# Tuning a minibinder against a Paenibacillus Dabb family protein

The site on this Dabb family protein from Paenibacillus poses a mixed chemical problem. Its helices and loops scatter prolines and a leucine among glutamines, small hydroxyl side chains and acidic residues. A binder has to cover the nonpolar patches without stranding the polar groups between them.

Target sequence: MYEHIVLLKFKEHNGTVLNHEDALKTVNSFKTSIPGIVALSAGINVSEETENTHGYSLALRVTFEDQQACRDYVQHPLHQQLLQNIGPWVEGVVVADYSFN

Starting 86-residue minibinder: MLFEVIVKEVTEEEFRRLIEVFKREMPEAFEEEENESSYWIAKQEEDRGIVLVVHYNKRTKRAFVHAYKDYMDKVRRVARGVLRLL

Predicted structure:
Amino acid sequence: MYEHIVLLKFKEHNGTVLNHEDALKTVNSFKTSIPGIVALSAGINVSEETENTHGYSLALRVTFEDQQACRDYVQHPLHQQLLQNIGPWVEGVVVADYSFN
Amino acid sequence: MLFEVIVKEVTEEEFRRLIEVFKREMPEAFEEEENESSYWIAKQEEDRGIVLVVHYNKRTKRAFVHAYKDYMDKVRRVARGVLRLL
């Protein structure tokens, strides 16, 4: 299996609250719409380790069947639509991928 | 801006007919890809990016149409006679 972890940091512009809800709704829809996803969870960062969050407010974890499923996801037009919709509000992205059995 | 989604369970053959209708009724070029798991077409506009995605998950046998709200009215007119999409 292949794990894909994403953290997002948003600009403090007036659209931040709406982007979180819309982004979470869109990402959760990927469970059924994009093939090769074994599991998906996304949520608002509620960590009490505030010195270690660095302003990253949204977390996403996607478990794919294999690395090819993740590559297909990255190129999928639904993923590209998400990026074009939230991109103006995104200030930072951190990504970590790893394989496991 | 908000995308709307139409989801419908269809056979692969029904989905291919839907794609043919979209290509005929919207003759501007679509980006397109098919693999073992999915088949999709997408329409892009210079200033808005991707405005329409029509895609099929071959594993769940579900078709999805994602479009901006204003584009979705055109989608419903295009699809109405073929697959009775809402």
């Amino acid at each position: 299996m292949y794990e894909h972890i994403v953290l997002l940091k948003f600009k403090e512009h007036n659209g931040t609250v709406l982007n979180h809800e819309d982004a979470l709704k869109t990402v959760n829809s990927f469970k059924t719409s994009i093939p090769g996803i074994v599991a998906l969870s996304a949520g608002i960062n509620v960590s009490e380790e505030t010195e270690n969050t660095h302003g990253y407010s949204l977390a996403l974890r996607v478990t794919f069947e294999d690395q090819q499923a993740c590559r297909d996801y990255v190129q999928h037009p639904l993923h590209q639509q998400l990026l074009q919709n939230i991109g103006p509000w995104v200030e930072g992205v951190v990504v970590a991928d790893y394989s496991f059995n | 801006m908000l995308f709307e989604v139409i989801v419908k369970e269809v056979t692969e053959e029904e989905f291919r007919r839907l794609i043919e209708v979209f290509k005929r009724e919207m003759p501007e070029a679509f980006e397109e890809e098919e693999n073992e798991s999915s088949y999709w077409i997408a329409k892009q506009e210079e200033d808005r990016g991707i405005v329409l995605v029509v895609h099929y998950n071959k594993r769940t046998k579900r078709a999805f149409v994602h479009a901006y709200k204003d584009y979705m009215d055109k989608v419903r007119r295009v699809a109405r006679g073929v697959l009775r999409l809402l």

The binder initially meets the site mainly with its β-strands. Its W40, I50 and V53 gather around target P77, while its R59 forms a salt bridge with target E65. Each round mutates the current lead, the best design so far. All structures and outcomes here are computed, so effects on binding are plausible predictions rather than measurements.

## Round 1

V53A with F64R is inferior to the starting design by the score. Binder V53 rests on target P77, and binder F64 on target S33. The variant cannot be placed reliably, perhaps because alanine covers less of the proline or because arginine brings an unpaired charge.

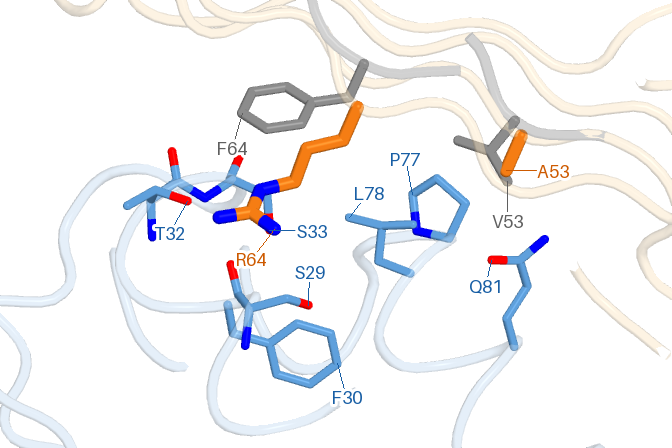
F64R and V53A, overlaid on the earlier pose near target S33 and P77, with old side chains gray, new ones orange and target residues blue. In every panel, a dashed line is a polar contact in that particular model; a bond that most other predictions lack is treated as absent in the text.

## Round 2

R16E, W40F and H66F together also prove inferior. Binder R16 has no lasting target contact, whereas W40 lies against target P77 and H66 against target L78. Both replacement rings lack hydrogen-bonding nitrogens, but with the variant's position uncertain, no cause can be singled out.

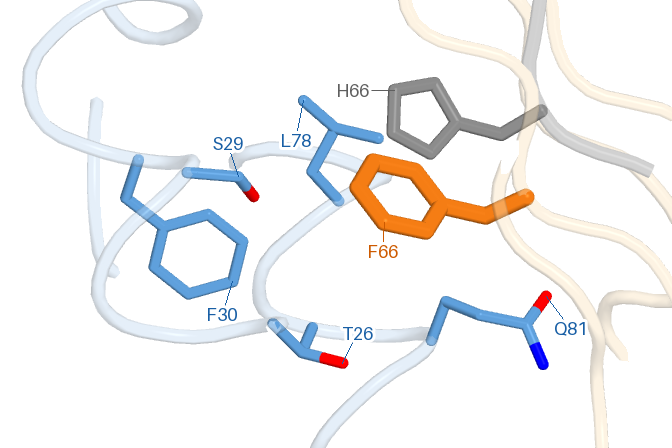
H66F near target F30, L78 and Q81.

## Round 3

F3Y, E36A and H55D give a design that is far superior by the score and becomes the current lead. Binder H55 touches target S33, H76 and L78; the smaller D55 touches only H76, a plausible partner for a carboxylate. Binder Y3 gives up the contact F3 makes with target Q81, and position 36 stays unengaged.

Elsewhere, binder L2, A42 and F64 gain contacts with target Q81, P77 and T32, respectively. This suggests the interface resettles, though no single mutation can take the credit.

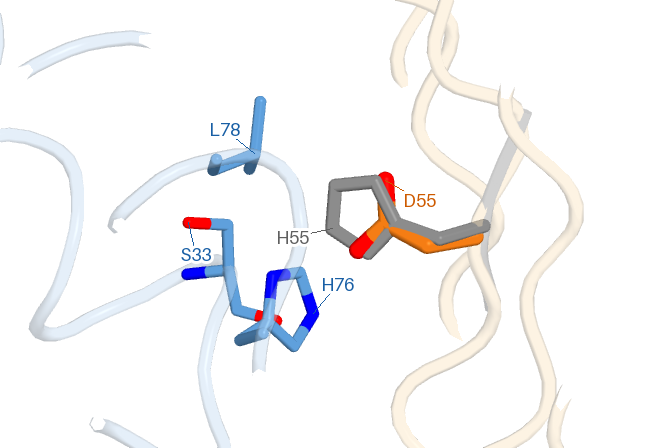
H55D beside target S33, H76 and L78.

## Round 4

The combination of M1V, Q44E and N57Y is far inferior to the current lead. In the lead, binder M1 meets target D22, Q44 grazes target Q84, and N57 sits against target P35. The variant has no dependable placement; a bulky tyrosine crowding the P35 loop is one possible reason.

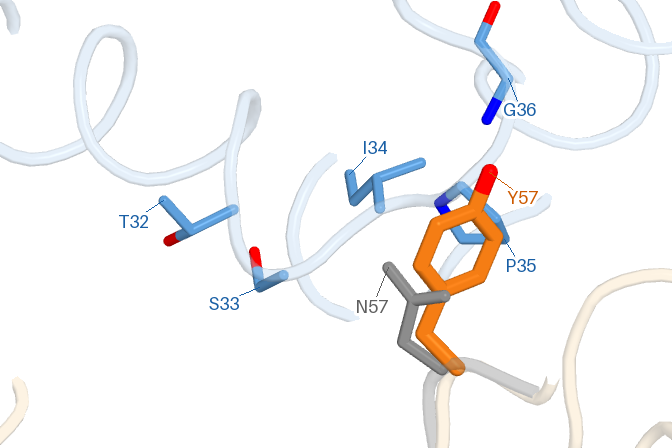
N57Y, overlaid on the earlier pose near target S33 and P35.

## Round 5

With G49F, R59K and Y68H, the design is far inferior. Binder G49 skims target Q84, R59 contacts target P35 and E65, and Y68 hydrogen-bonds to target Q81. Lysine keeps the charge but lacks arginine's flat, branched tip, and histidine has less reach than tyrosine. The new geometry is too uncertain to test either explanation.

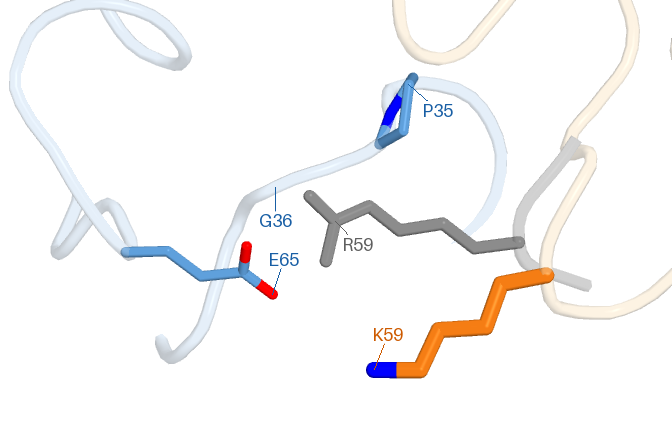
R59K, overlaid on the earlier pose near target P35 and E65.

## Round 6

By the score, S38I plus D55Q is inferior. Binder I38 keeps the serine's contact with target P35. Binder Q55 goes from the aspartate's simple contact with target H76 to hydrogen bonds with both H76 and the backbone of target S33. Binder N35 also gains a hydrogen bond to target D72. These additions do not explain the decline, which may reflect the lost charge or the bulkier isoleucine.

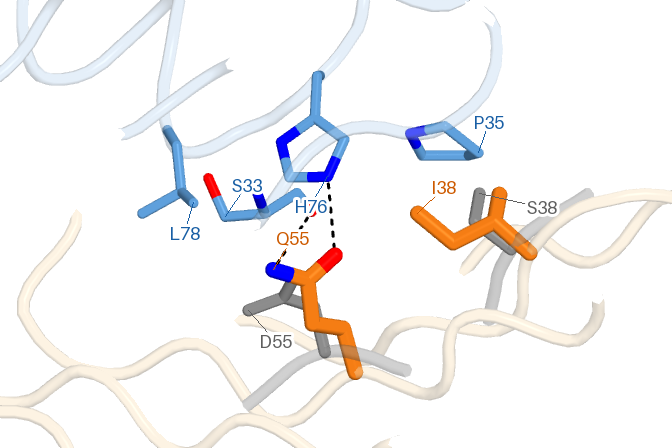
D55Q and S38I near target S33, P35 and H76.

## Round 7

W40L and D55N leave the design far inferior, with no clear binding arrangement. Leucine offers target P77 less surface than tryptophan, and asparagine removes the charge beside target H76. Both amides tried at binder position 55 accompany a decline, though neither is tested alone.

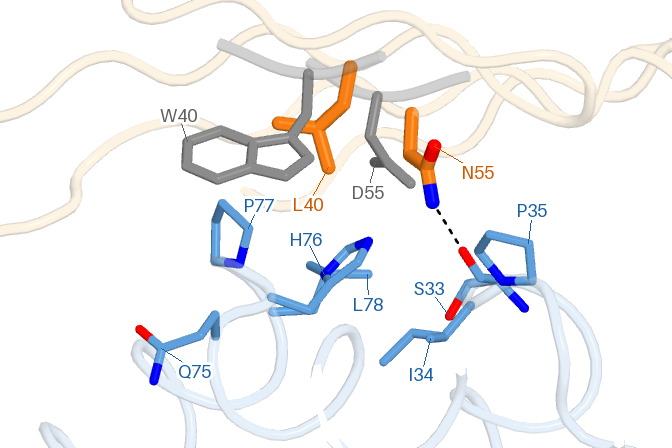
D55N and W40L near target H76 and P77.

## Round 8

Pairing G49N with V53L is far inferior by the score. Binder G49 lies at the edge of target Q84, and V53 nestles against target P77 and L78. The variant's placement is doubtful. Since both a smaller and a larger side chain at 53 appear in inferior designs, valine's size may matter.

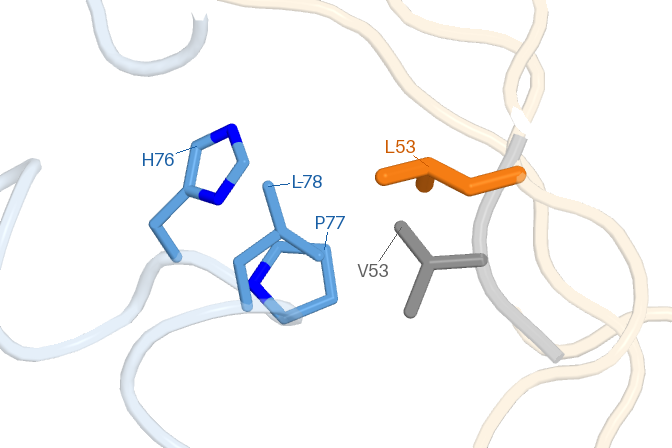
V53L beside target H76, P77 and L78.

## Round 9

N35Y with S38F comes out far inferior. Binder N35 brushes target D72, and binder S38 touches target P35. Two large rings may overfill the space these small polar residues occupy, although the prediction offers no trustworthy complex to confirm it.

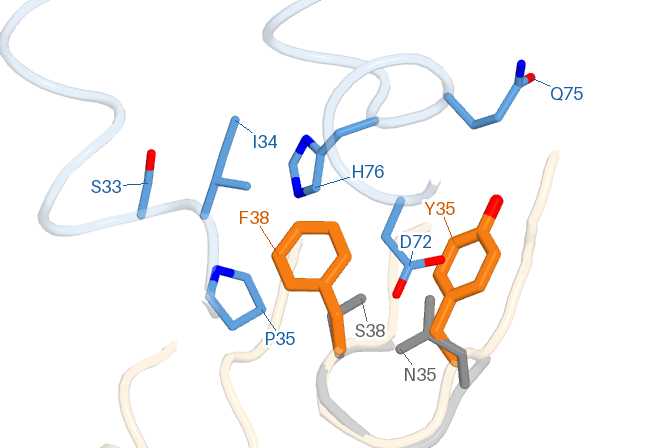
S38F and N35Y, overlaid on the earlier pose near target P35 and D72.

## Round 10

I50H and R59K yield a far inferior variant. Binder I50 lies against target P77, Q80 and Q81, and its backbone hydrogen-bonds to target Q84. A polar ring may fit there poorly, while lysine again alters the partner of target E65. The resulting contacts cannot be established.

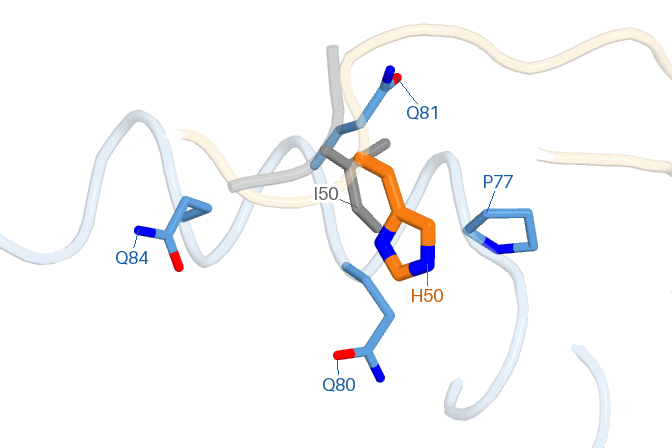
I50H among target P77, Q80, Q81 and Q84.

## Round 11

The score rates V53A with Y68W far inferior, and the variant finds no convincing fit. Alanine trims the binder's cover over target P77 and L78, while tryptophan removes the hydroxyl available to target Q81. Either loss could contribute.

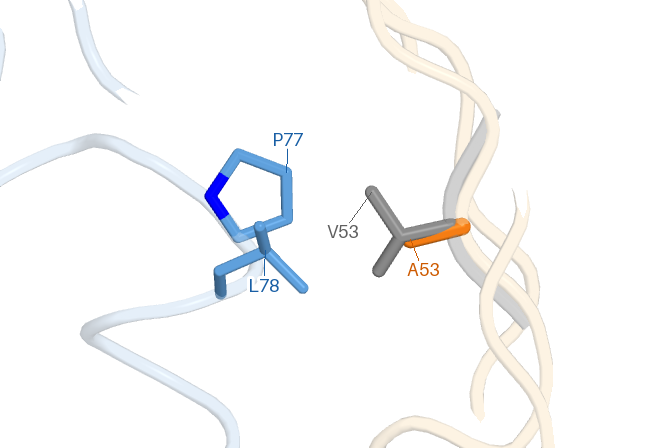
V53A, overlaid on the earlier pose beside target P77 and L78.

## Round 12

A42V, R48N and F64Y are far inferior as a set. In the lead, binder A42 touches target P77, R48 grazes target Q84, and F64 covers target T32 and S33. An added hydroxyl or two added methyls could disturb close packing, but the variant's geometry is unresolved.

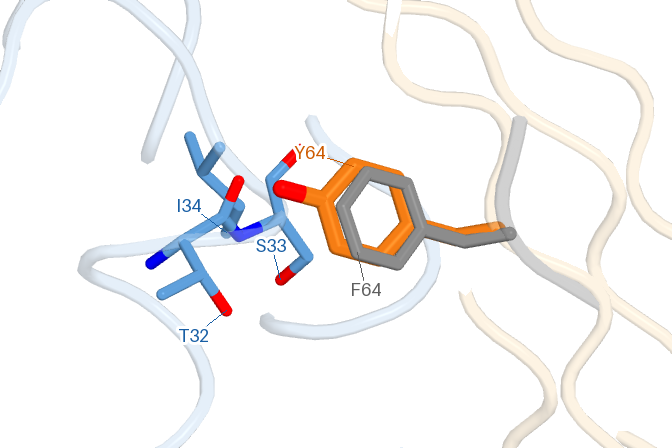
F64Y, overlaid on the earlier pose near target T32 and S33.

## Round 13

Introducing L2N and R59Y makes the design far inferior. Asparagine replaces the leucine resting on target Q81, and tyrosine cannot supply arginine's salt bridge to target E65. No reliable complex emerges, so the lost charge pair is only a likely contributor.

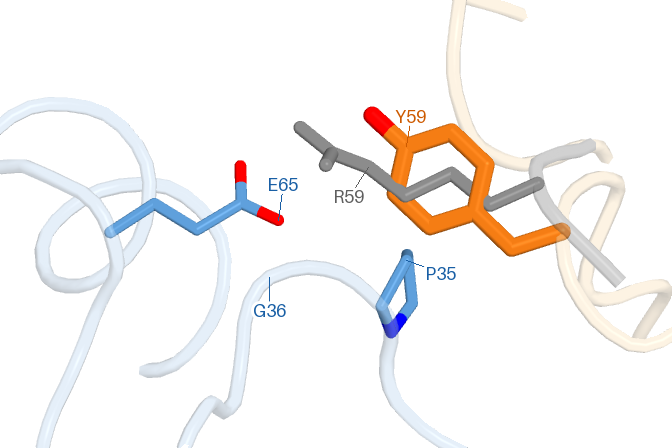
R59Y near target P35, G36 and E65.

## Round 14

S37A, I50E and N57Q also produce a far inferior design, of uncertain placement. Binder S37 and N57 both flank target P35, and glutamate puts a charge where isoleucine covers target P77. As with I50H, a polar side chain may be costly there.

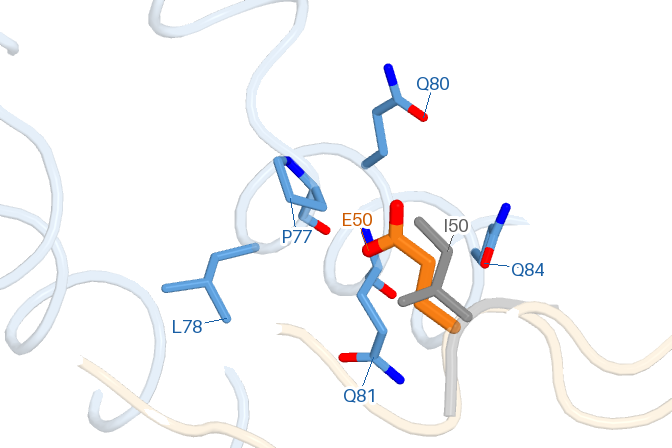
I50E, overlaid on the earlier pose near target P77, Q80 and Q81.

## Round 15

V10I with Q44E is far superior by the score and takes over as the current lead. Binder E44 turns a glancing contact with target Q84 into a hydrogen bond, as suits a carboxylate facing an amide. Position 10 has no persistent target contact before or after, so any effect is presumably indirect.

Binder M1 now meets target K25, and binder N35 settles against target D72 and hydrogen-bonds to target Q75. Binder S38 and A42 lose their contacts with target P35 and P77, respectively. Q44E also appears in round 4's far inferior variant, so its companions evidently matter.

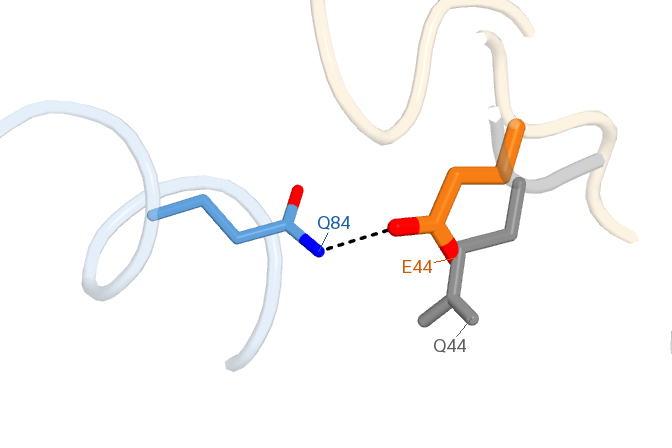
Q44E beside target Q84.

## Round 16

Against the new lead, I41Y, V51P and T60K are inferior. None of these binder positions previously holds a target contact. Y41 stays clear, P51 brushes target Q81, and K60 skims target K31 and T32.

Binder W40 gains a contact with target H76, the I50 backbone a hydrogen bond to target Q81, and H66 one to target S33. However, the binder's M1 and L2 contacts and E44's bond to target Q84 disappear, which may outweigh the gains.

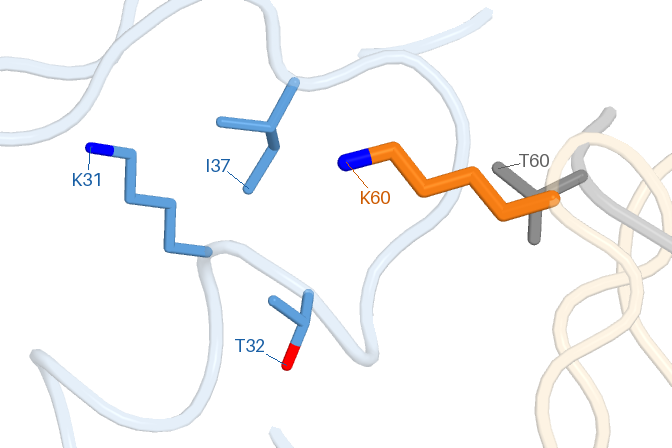
T60K near target K31 and T32.

## Round 17

I41Y and T60K without the proline are far inferior to the current lead, and the variant cannot be positioned with confidence. Comparison with round 16 suggests that V51P softens the pair's cost. Lysine near target K31 could be repulsive, but the contacts leave the cause open.

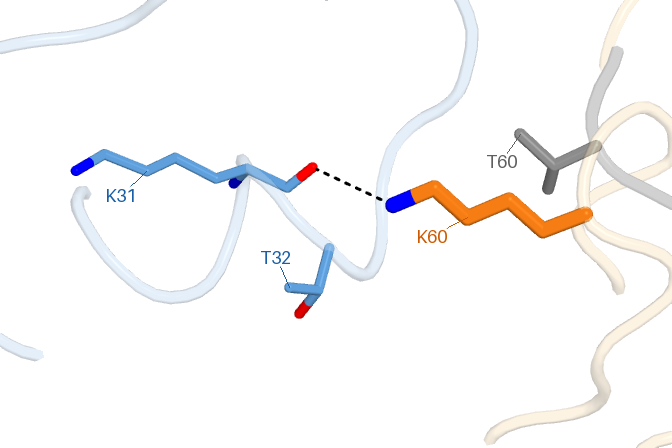
T60K alongside target K31 and T32.

## What the target wants

The best design is the round 15 lead, carrying F3Y, V10I, E36A, Q44E and H55D. It is far superior to the start by the score, and its interface is predicted with confidence.

Final sequence: MLYEVIVKEITEEEFRRLIEVFKREMPEAFEEEENASSYWIAKEEEDRGIVLVVDYNKRTKRAFVHAYKDYMDKVRRVARGVLRLL

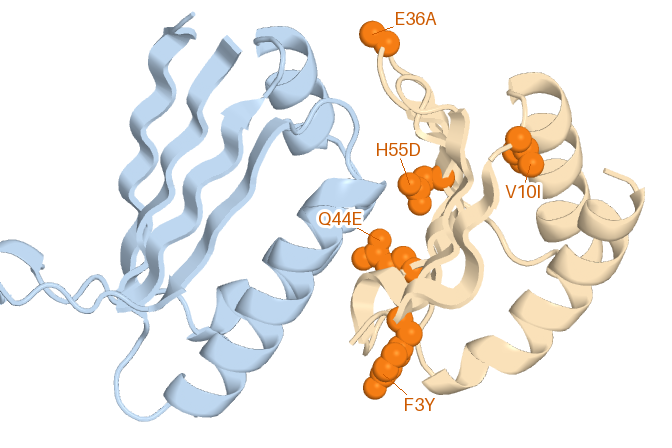
The final complex, with the target pale blue, the binder pale orange and side chains that differ from the start as orange spheres.

The predictions favor a nonpolar center, with binder W40, I50 and V53 around target P77, binder H66 on target L78, and binder F64 over target T32 and S33.

Around it, they favor matched polar groups: binder D55 at target H76, E44 at target Q84, and R59 pairing with target E65 and D66. Small polar side chains suit the rim, where binder N35 and S37 hydrogen-bond to target Q75 and D72, respectively, and binder N57 touches target P35.

The predictions argue against polar residues at binder position 50, resizing V53, replacing R59 and adding bulk beside target P35. Every mutation is tested in combination, so these preferences remain inferences.